Substitutions in a minibinder against the bacterial ATP synthase epsilon chain

Target, the ATP synthase epsilon chain: MVDLLHQPLKCIVVTPERAMLDETVDFVAVPLYDGELGVLPGRAPLIGRLGYGELRLRRGESVRRFFVDGGFVQVKANAVTVLTPQAIPAEAIDLNAATQALETAQAPALRPEDQAARQKAQERARAQVQIARRQRGEGHS

Starting minibinder: MKKKEDIKEFVEVAKDVLKLFDSDPEERKGIKKRLRKKGKKSPYAKEVVSILLPLADKGEGGFREALKKFLKSVEEEYEE

Predicted structure:
């Protein structure tokens, strides 16, 4: 049996344009569509669907945050592989643009079928605002 | 998700999406029609198509290769 508890964890993030990230980490938090999932070395295999939220990587004392725009995640053999339409480093998020997008998305949809799209836009914008604020040190601490 | 049905639907959709990279315009129409029909029958398939189909339309060769590797890994994990 391979001792996965003592092997390093890797995080790989791929978008349509390129592989954005391929790094060794201690811990990854992924934003599944139905809640956050933390991954440590030795995690059992899984495949999940991502929501709009914060991908968080920890290595030692360093924490890196990314907004991911949905997608899929696979955990297997201490590798966390993310396929996503977009991954934005927290420091690259335009907070003003995200705030404006959130305000726009909070307007009521005119048609029922547009309600789901409006809700997704709201979730996407809210996540970006939250991630950008955490990166700027606003949450504390 | 670990449910066999969800994994089968992911695999079927991903294979069809991969075919788009090598398809002419008429074949792409047929594949896209099949993908949207699958999405009407299953909420999970609808989400998989909604994520993967646009990526194939704008994706580059790197994404094609990454999707192939992801799919192969999924098939290896969930095949006998």
């Amino acid at each position: 049996m391979v001792d996965l508890l003592h092997q390093p964890l890797k995080c790989i993030v791929v978008t349509p344009e390129r592989a954005m990230l391929d790094e060794t980490v201690d811990f990854v938090a992924v934003p599944l569509y139905d809640g956050e999932l933390g991954v440590l070395p030795g995690r059992a295999p899984l495949i999940g669907r991502l929501g709009y939220g914060e991908l968080r990587l920890r290595r030692g004392e360093s924490v890196r945050r990314f907004f991911v725009d949905g997608g899929f995640v696979q955990v297997k053999a201490n590798a966390v592989t993310v396929l996503t339409p977009q991954a934005i480093p927290a420091e690259a998020i335009d907070l003003n643009a995200a705030t404006q997008a959130l305000e726009t998305a909070q307007a009521p949809a005119l048609r029922p079928e547009d309600q789901a799209a409006r809700q997704k836009a709201q979730e996407r914008a809210r996540a970006q605002v939250q991630i950008a604020r955490r990166q700027r040190g606003e949450g504390h601490s | 998700m670990k449910k066999k049905e969800d994994i089968k639907e992911f695999v079927e959709v991903a294979k069809d999406v991969l075919k788009l990279f090598d398809s002419d315009p008429e074949e792409r129409k047929g594949i896209k029609k099949r993908l949207r029909k699958k999405g009407k029958k299953s909420p999970y398939a609808k989400e998989v198509v909604s994520i993967l189909l646009p990526l194939a339309d704008k994706g580059e060769g790197g994404f094609r290769e990454a999707l192939k590797k992801f799919l192969k890994s999924v098939e290896e994990e969930y095949e006998e």

Everything said here about structures and binding comes from computational prediction, not from measurement.

1. M1G/L52I underperformed the starting sequence in silico and was dropped. The binder's N-terminal M1 had made a backbone hydrogen bond with target I47, and L52 in helix 3 had packed on target F72. Neither replacement kept a steady contact, and the pair left unclear which substitution was responsible.

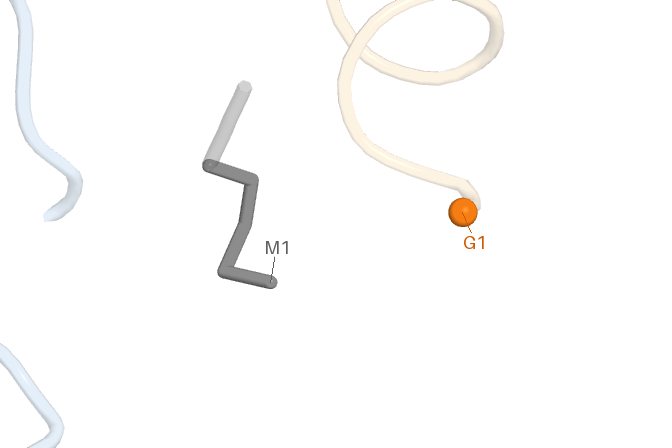
M1G, with no target residue near enough to draw; close-ups show the old side chain in gray, the new in orange and target residues in blue. Throughout, dashed lines are the polar contacts of just the one model drawn; a bond that most other predictions lack is treated as absent in the text.

2. M1R was predicted to be harmless, but brought no gain and was not kept. The backbone hydrogen bond to target I47 disappeared here too, which suggested that it mattered little and cast suspicion on L52I in the previous mutant.

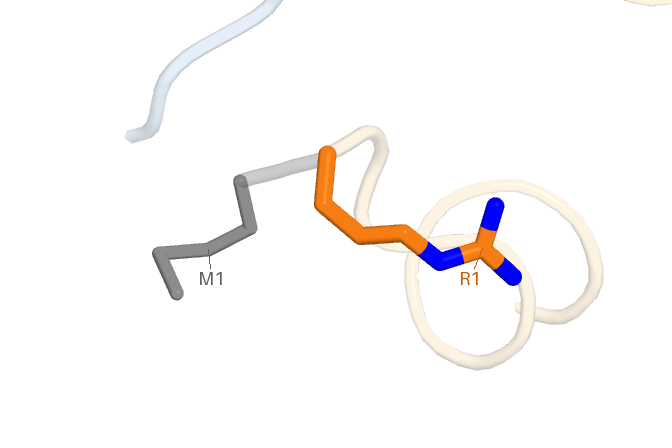
M1R, with no target residue within drawing range.

3. L55N ranked worse and was discarded. In helix 3, L55 had rested against the target's loop prolines P16 and P85, whereas the mutant could not be docked with confidence. A polar amide was probably a poor partner for those nonpolar rings.

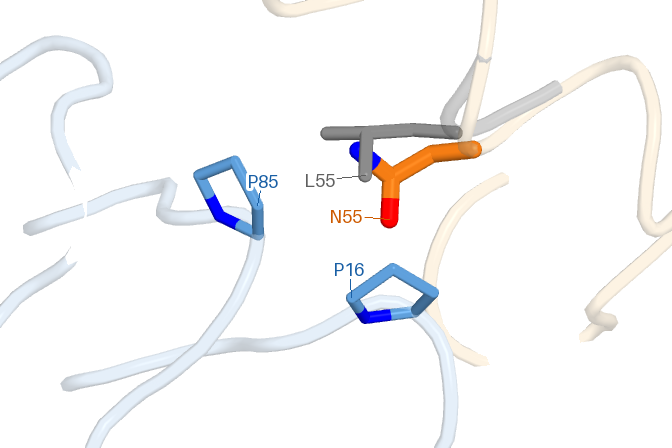
L55N overlaid on the parent's pose, beside target P16 and P85.

4. L52Y lowered computed binding and was set aside. Tyrosine kept leucine's contact with target F72 and also reached L83, but binder E60 lost its backbone hydrogen bond to target P16. The larger ring may have shifted the binder at the expense of that bond.

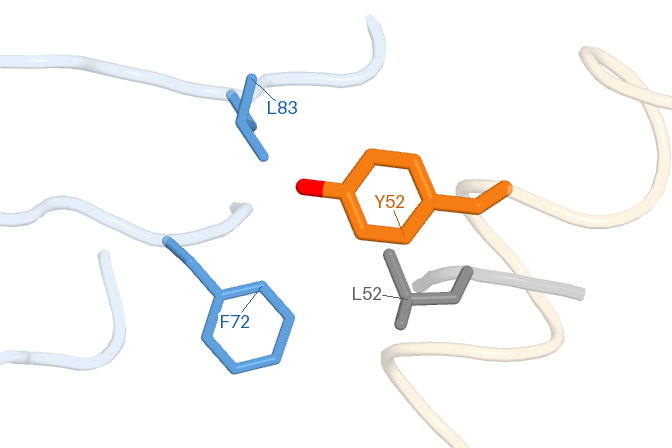
L52Y with target F72 and L83.

5. E47Q was predicted to be very harmful and went no further. Binder E47, in helix 3, had packed on target R49 and formed a salt bridge with it. The neutral amide could not preserve that bridge, but the mutant had no reliable pose, so the cause of the drop remained uncertain.

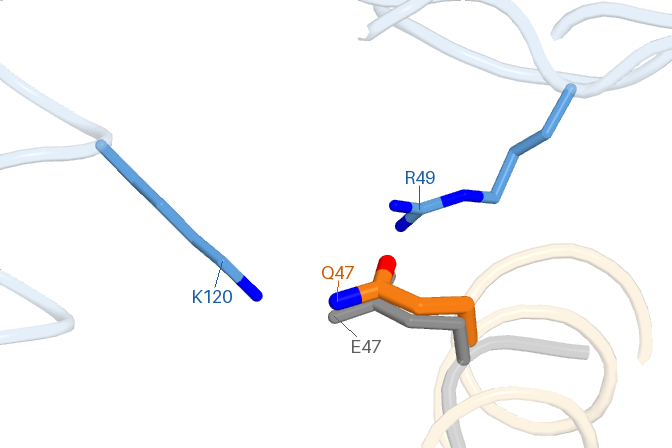
E47Q overlaid on the parent's pose, near target R49 and K120.

6. K58R raised computed binding, and this mutant became the parent sequence. Lysine in helix 3 had only packed on target P16. Arginine kept that contact and added a salt bridge to target E17 and a hydrogen bond to the backbone of P85. Its broad guanidinium group, rich in hydrogen bond donors, appeared able to engage both target loops at once.

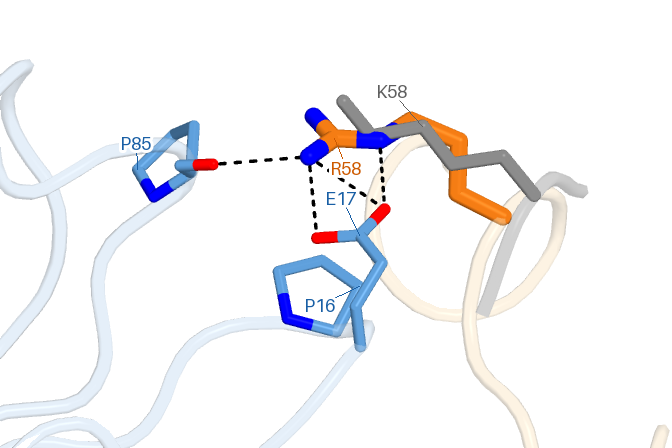
K58R with target P16, E17 and P85.

7. I51L underperformed the parent sequence in silico and was not retained. Isoleucine in helix 3 had packed on target R49, G71 and F72. Leucine lost R49, although binder Y78 picked up target I47. Since the two side chains are isomers, the position seemed sensitive to shape.

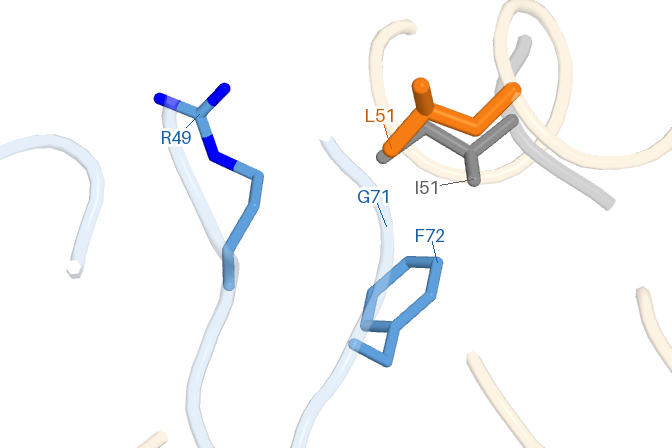
I51L with target R49, G71 and F72.

8. K2M was predicted to be helpful and joined K58R in the parent sequence. Lysine in the N-terminal loop had only grazed target Y33. Methionine packed on target I47, G48 and F72 and made a backbone hydrogen bond with I47, on which binder Y78 now also rested. A flexible, nonpolar side chain probably anchored the tail to these strands better than a charged one.

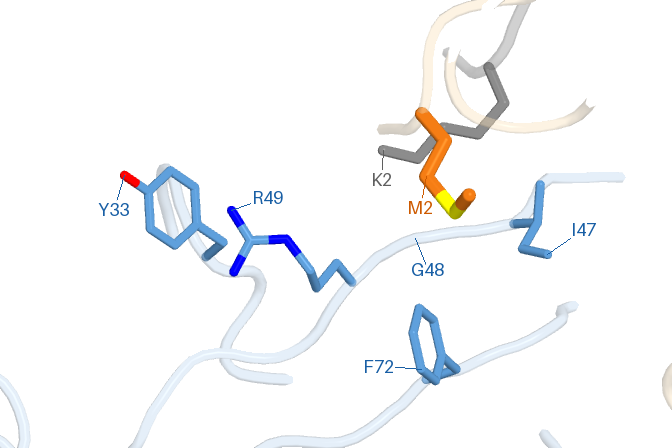
K2M with target Y33, I47, G48, R49 and F72.

9. E47W ranked worse, leaving the parent sequence unchanged. Tryptophan packed on target R49 and F72 but gave up glutamate's salt bridges to R49 and K120. Binder M1 also lost target L46, and binder F63 lost target V14, so the bulky ring may have disturbed the wider fit.

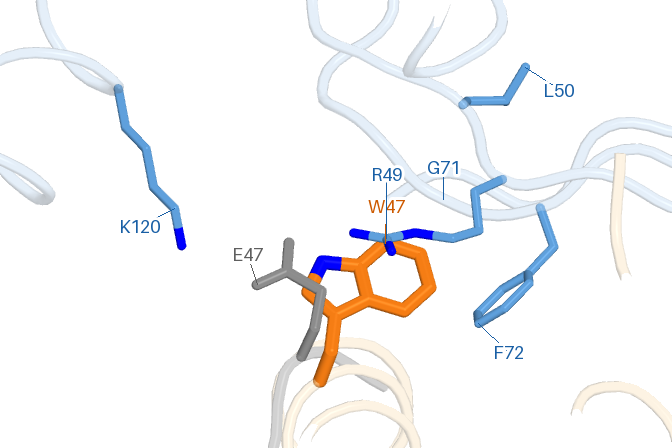
E47W with target R49, F72 and K120.

10. Y44F left computed binding about level and was not adopted. This helix 3 tyrosine had only brushed target R49 and F72, and phenylalanine made no lasting contact. The hydroxyl seemed dispensable at such a peripheral position.

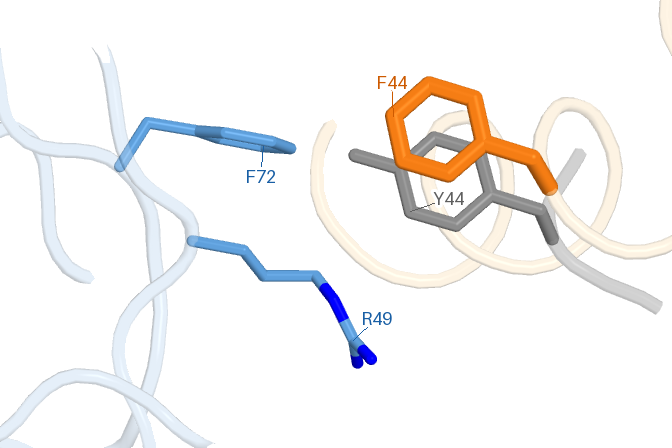
Y44F with target R49 and F72.

11. F63L sent computed binding sharply down and was rejected. In helix 4, phenylalanine had covered target V14, T15 and P16, where a strand runs into a loop. Leucine kept P16 and touched R18 but left V14 and T15, while binder F10 lost target I47. The site appeared to need a broad aromatic face.

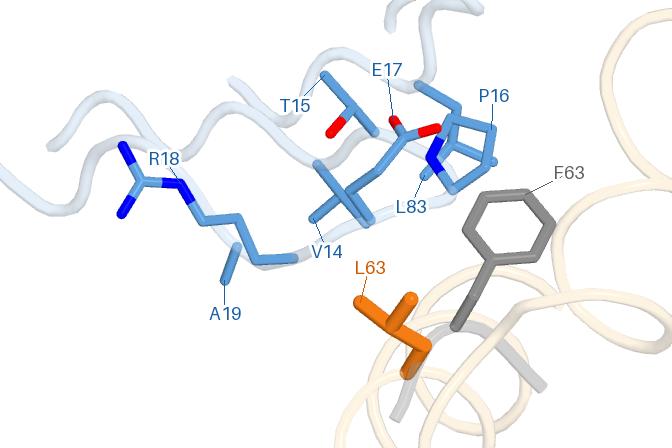
F63L with target V14, T15, P16 and R18.

12. S73H was predicted to be harmful and was dropped. Serine in helix 4 had hydrogen bonded to target Q74 and K76. Histidine kept the bond to Q74 and packed on both residues, but no longer bonded to K76, and binder F63 slipped off target T15. The ring may have been too bulky for this polar spot.

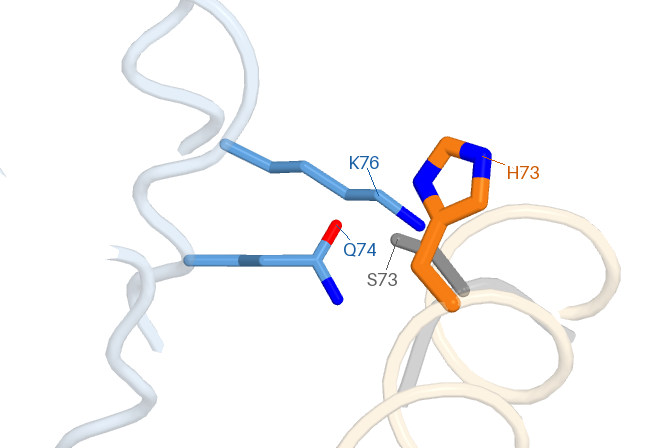
S73H with target Q74 and K76.

13. M1W/R58K ranked far worse and was abandoned. Tryptophan packed on target L46 just as methionine had. Lysine merely skimmed target E17, losing arginine's salt bridge, its packing on P16 and its bond to the P85 backbone. These losses and mutant 6 pointed to position 58, though a cost from M1W could not be excluded.

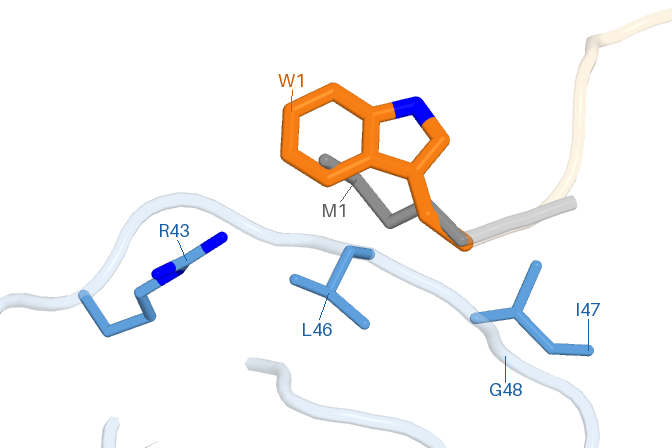
M1W with target R43, L46, I47 and G48.

14. I51A/F63M underperformed badly in silico, so neither substitution was kept. Alanine in helix 3 still touched target F72 but lost R49, while methionine in helix 4 retained phenylalanine's contacts with target V14, T15 and P16. Slimmer side chains may have filled both sites less well, but their effects could not be separated.

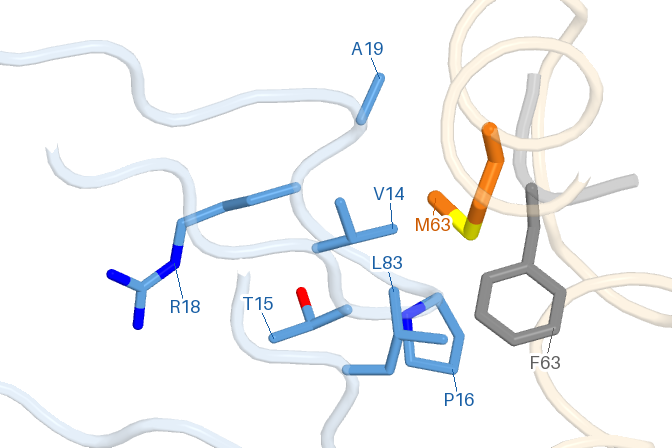
F63M with target V14, T15, P16 and L83.

15. S73N ranked about the same as the parent sequence, which kept its serine. Like histidine, asparagine bonded to target Q74 and packed on Q74 and K76, and binder F70 gained a backbone hydrogen bond with Q74. Losing the bond to K76 was therefore tolerable, suggesting that histidine's difficulty lay in its size or shape.

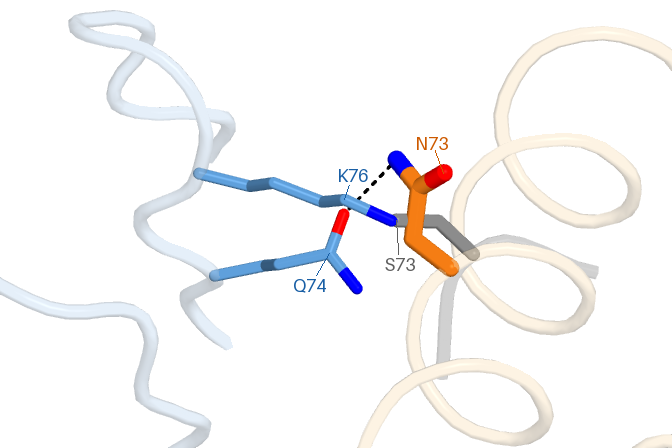
S73N with target Q74 and K76.

16. L55F lowered computed binding and was discarded. Phenylalanine kept target P16 and reached V14, T15 and L83, but left P85. Elsewhere, binder M1 lost target L46, and binder I7 and F10 lost target I47. Extra bulk in helix 3 may have levered the binder's N-terminal region away.

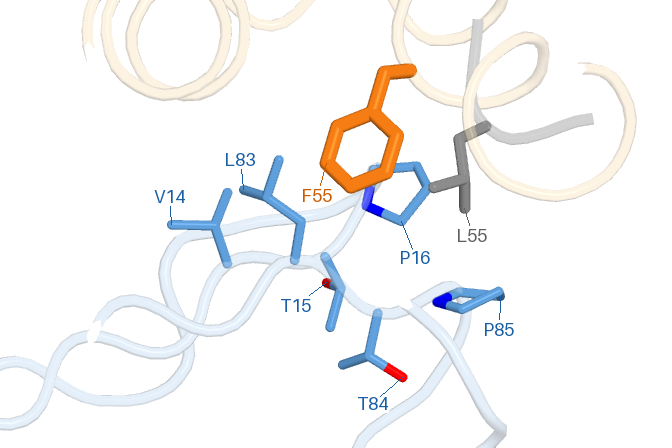
L55F with target V14, T15, P16, L83 and P85.

17. R58A was predicted to be strongly harmful and was not carried forward. Alanine hardly reached target P16 and could make neither the salt bridge to E17 nor the hydrogen bond to the P85 backbone. New contacts from binder E60 and Y78 did not compensate, supporting arginine as a key anchor.

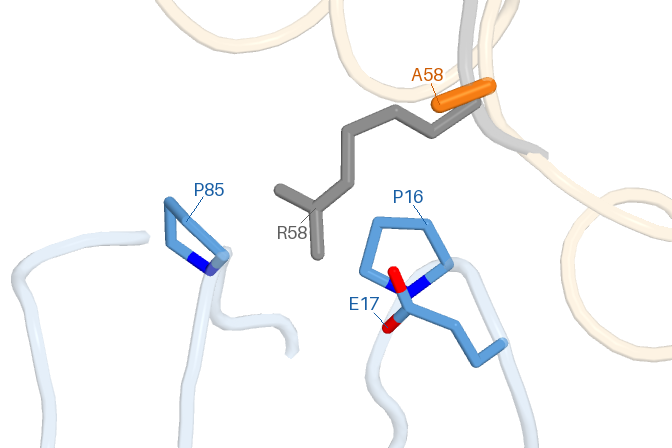
R58A with target P16, E17 and P85.

18. E47K/E60K outperformed the parent sequence in silico and replaced it. In the loop after helix 3, E60 had made only glancing contact with target P16, whereas K60 formed a backbone hydrogen bond with it. Binder F70 also gained a backbone hydrogen bond with target Q74. Binder K47 still packed on target R49 but traded salt bridges for like charges near R49 and K120, which would ordinarily repel. The contacts did not fully explain the gain, and neither substitution was tested alone. Still, the salt bridges were evidently not essential in this mutant, so their loss was a doubtful explanation for E47Q and E47W.

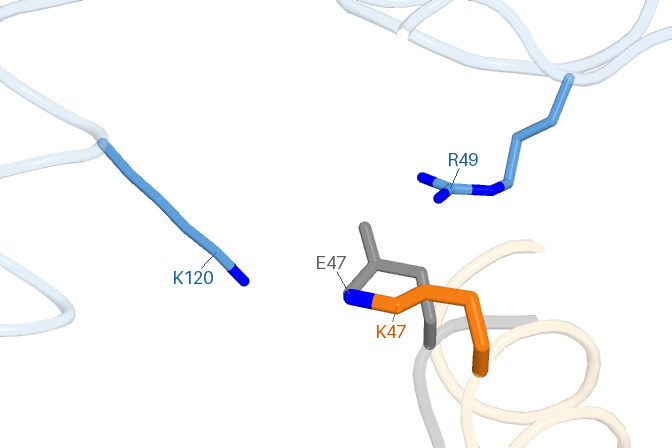
E47K with target R49 and K120.

19. L52H/F70M ranked far worse and was rejected. Histidine in helix 3 still packed on target F72. In helix 4, F70 had spanned target F72, V73, Q74, T81 and L83; methionine gained I47 but lost V73, T81 and the backbone bond with Q74. Binder M2 and S73 also lost backbone hydrogen bonds. Either the missing phenyl ring or the more polar residue at 52 could have been responsible.

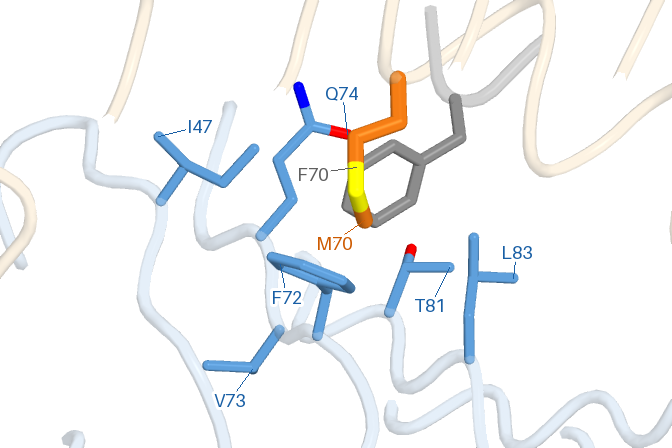
F70M with target I47, F72, V73, Q74, T81 and L83.

The best design was mutant 18, which carried K2M/E47K/K58R/E60K, had a confidently predicted interface and ranked far better than the start.

Final sequence: MMKKEDIKEFVEVAKDVLKLFDSDPEERKGIKKRLRKKGKKSPYAKKVVSILLPLADRGKGGFREALKKFLKSVEEEYEE

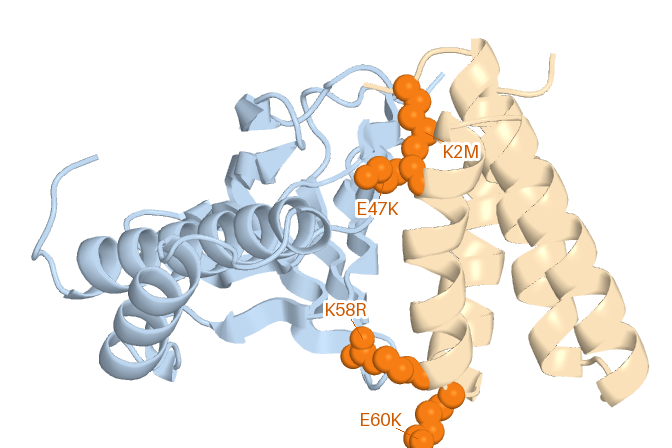
The final complex, with the target in pale blue, the binder in pale orange and side chains that differ from the start as orange spheres.

The predictions favored well-fitted nonpolar coverage of the target's strands around I47, F72 and L83. Binder F10, V48, I51, L52 and F70 converged on target F72, and methionine at position 2 tied the tail to target I47. At the target's P16 and P85 loops, the predictions favored leucine at binder position 55, phenylalanine at 63 and arginine at 58, which also paired with target E17. Binder position 73 suited a small polar residue, serine or asparagine, facing target Q74. Lysines at binder positions 47 and 60 were favored as a pair, while M1R and Y44F made little difference.

The substitutions to avoid, by these predictions, were larger rings at binder positions 47, 52, 55 and 73, even when they added contacts, along with glutamine at 47, leucine at 51, asparagine at 55 and smaller side chains at 58 or 63. Replacing F70 also looked risky, although it was tested only alongside another substitution.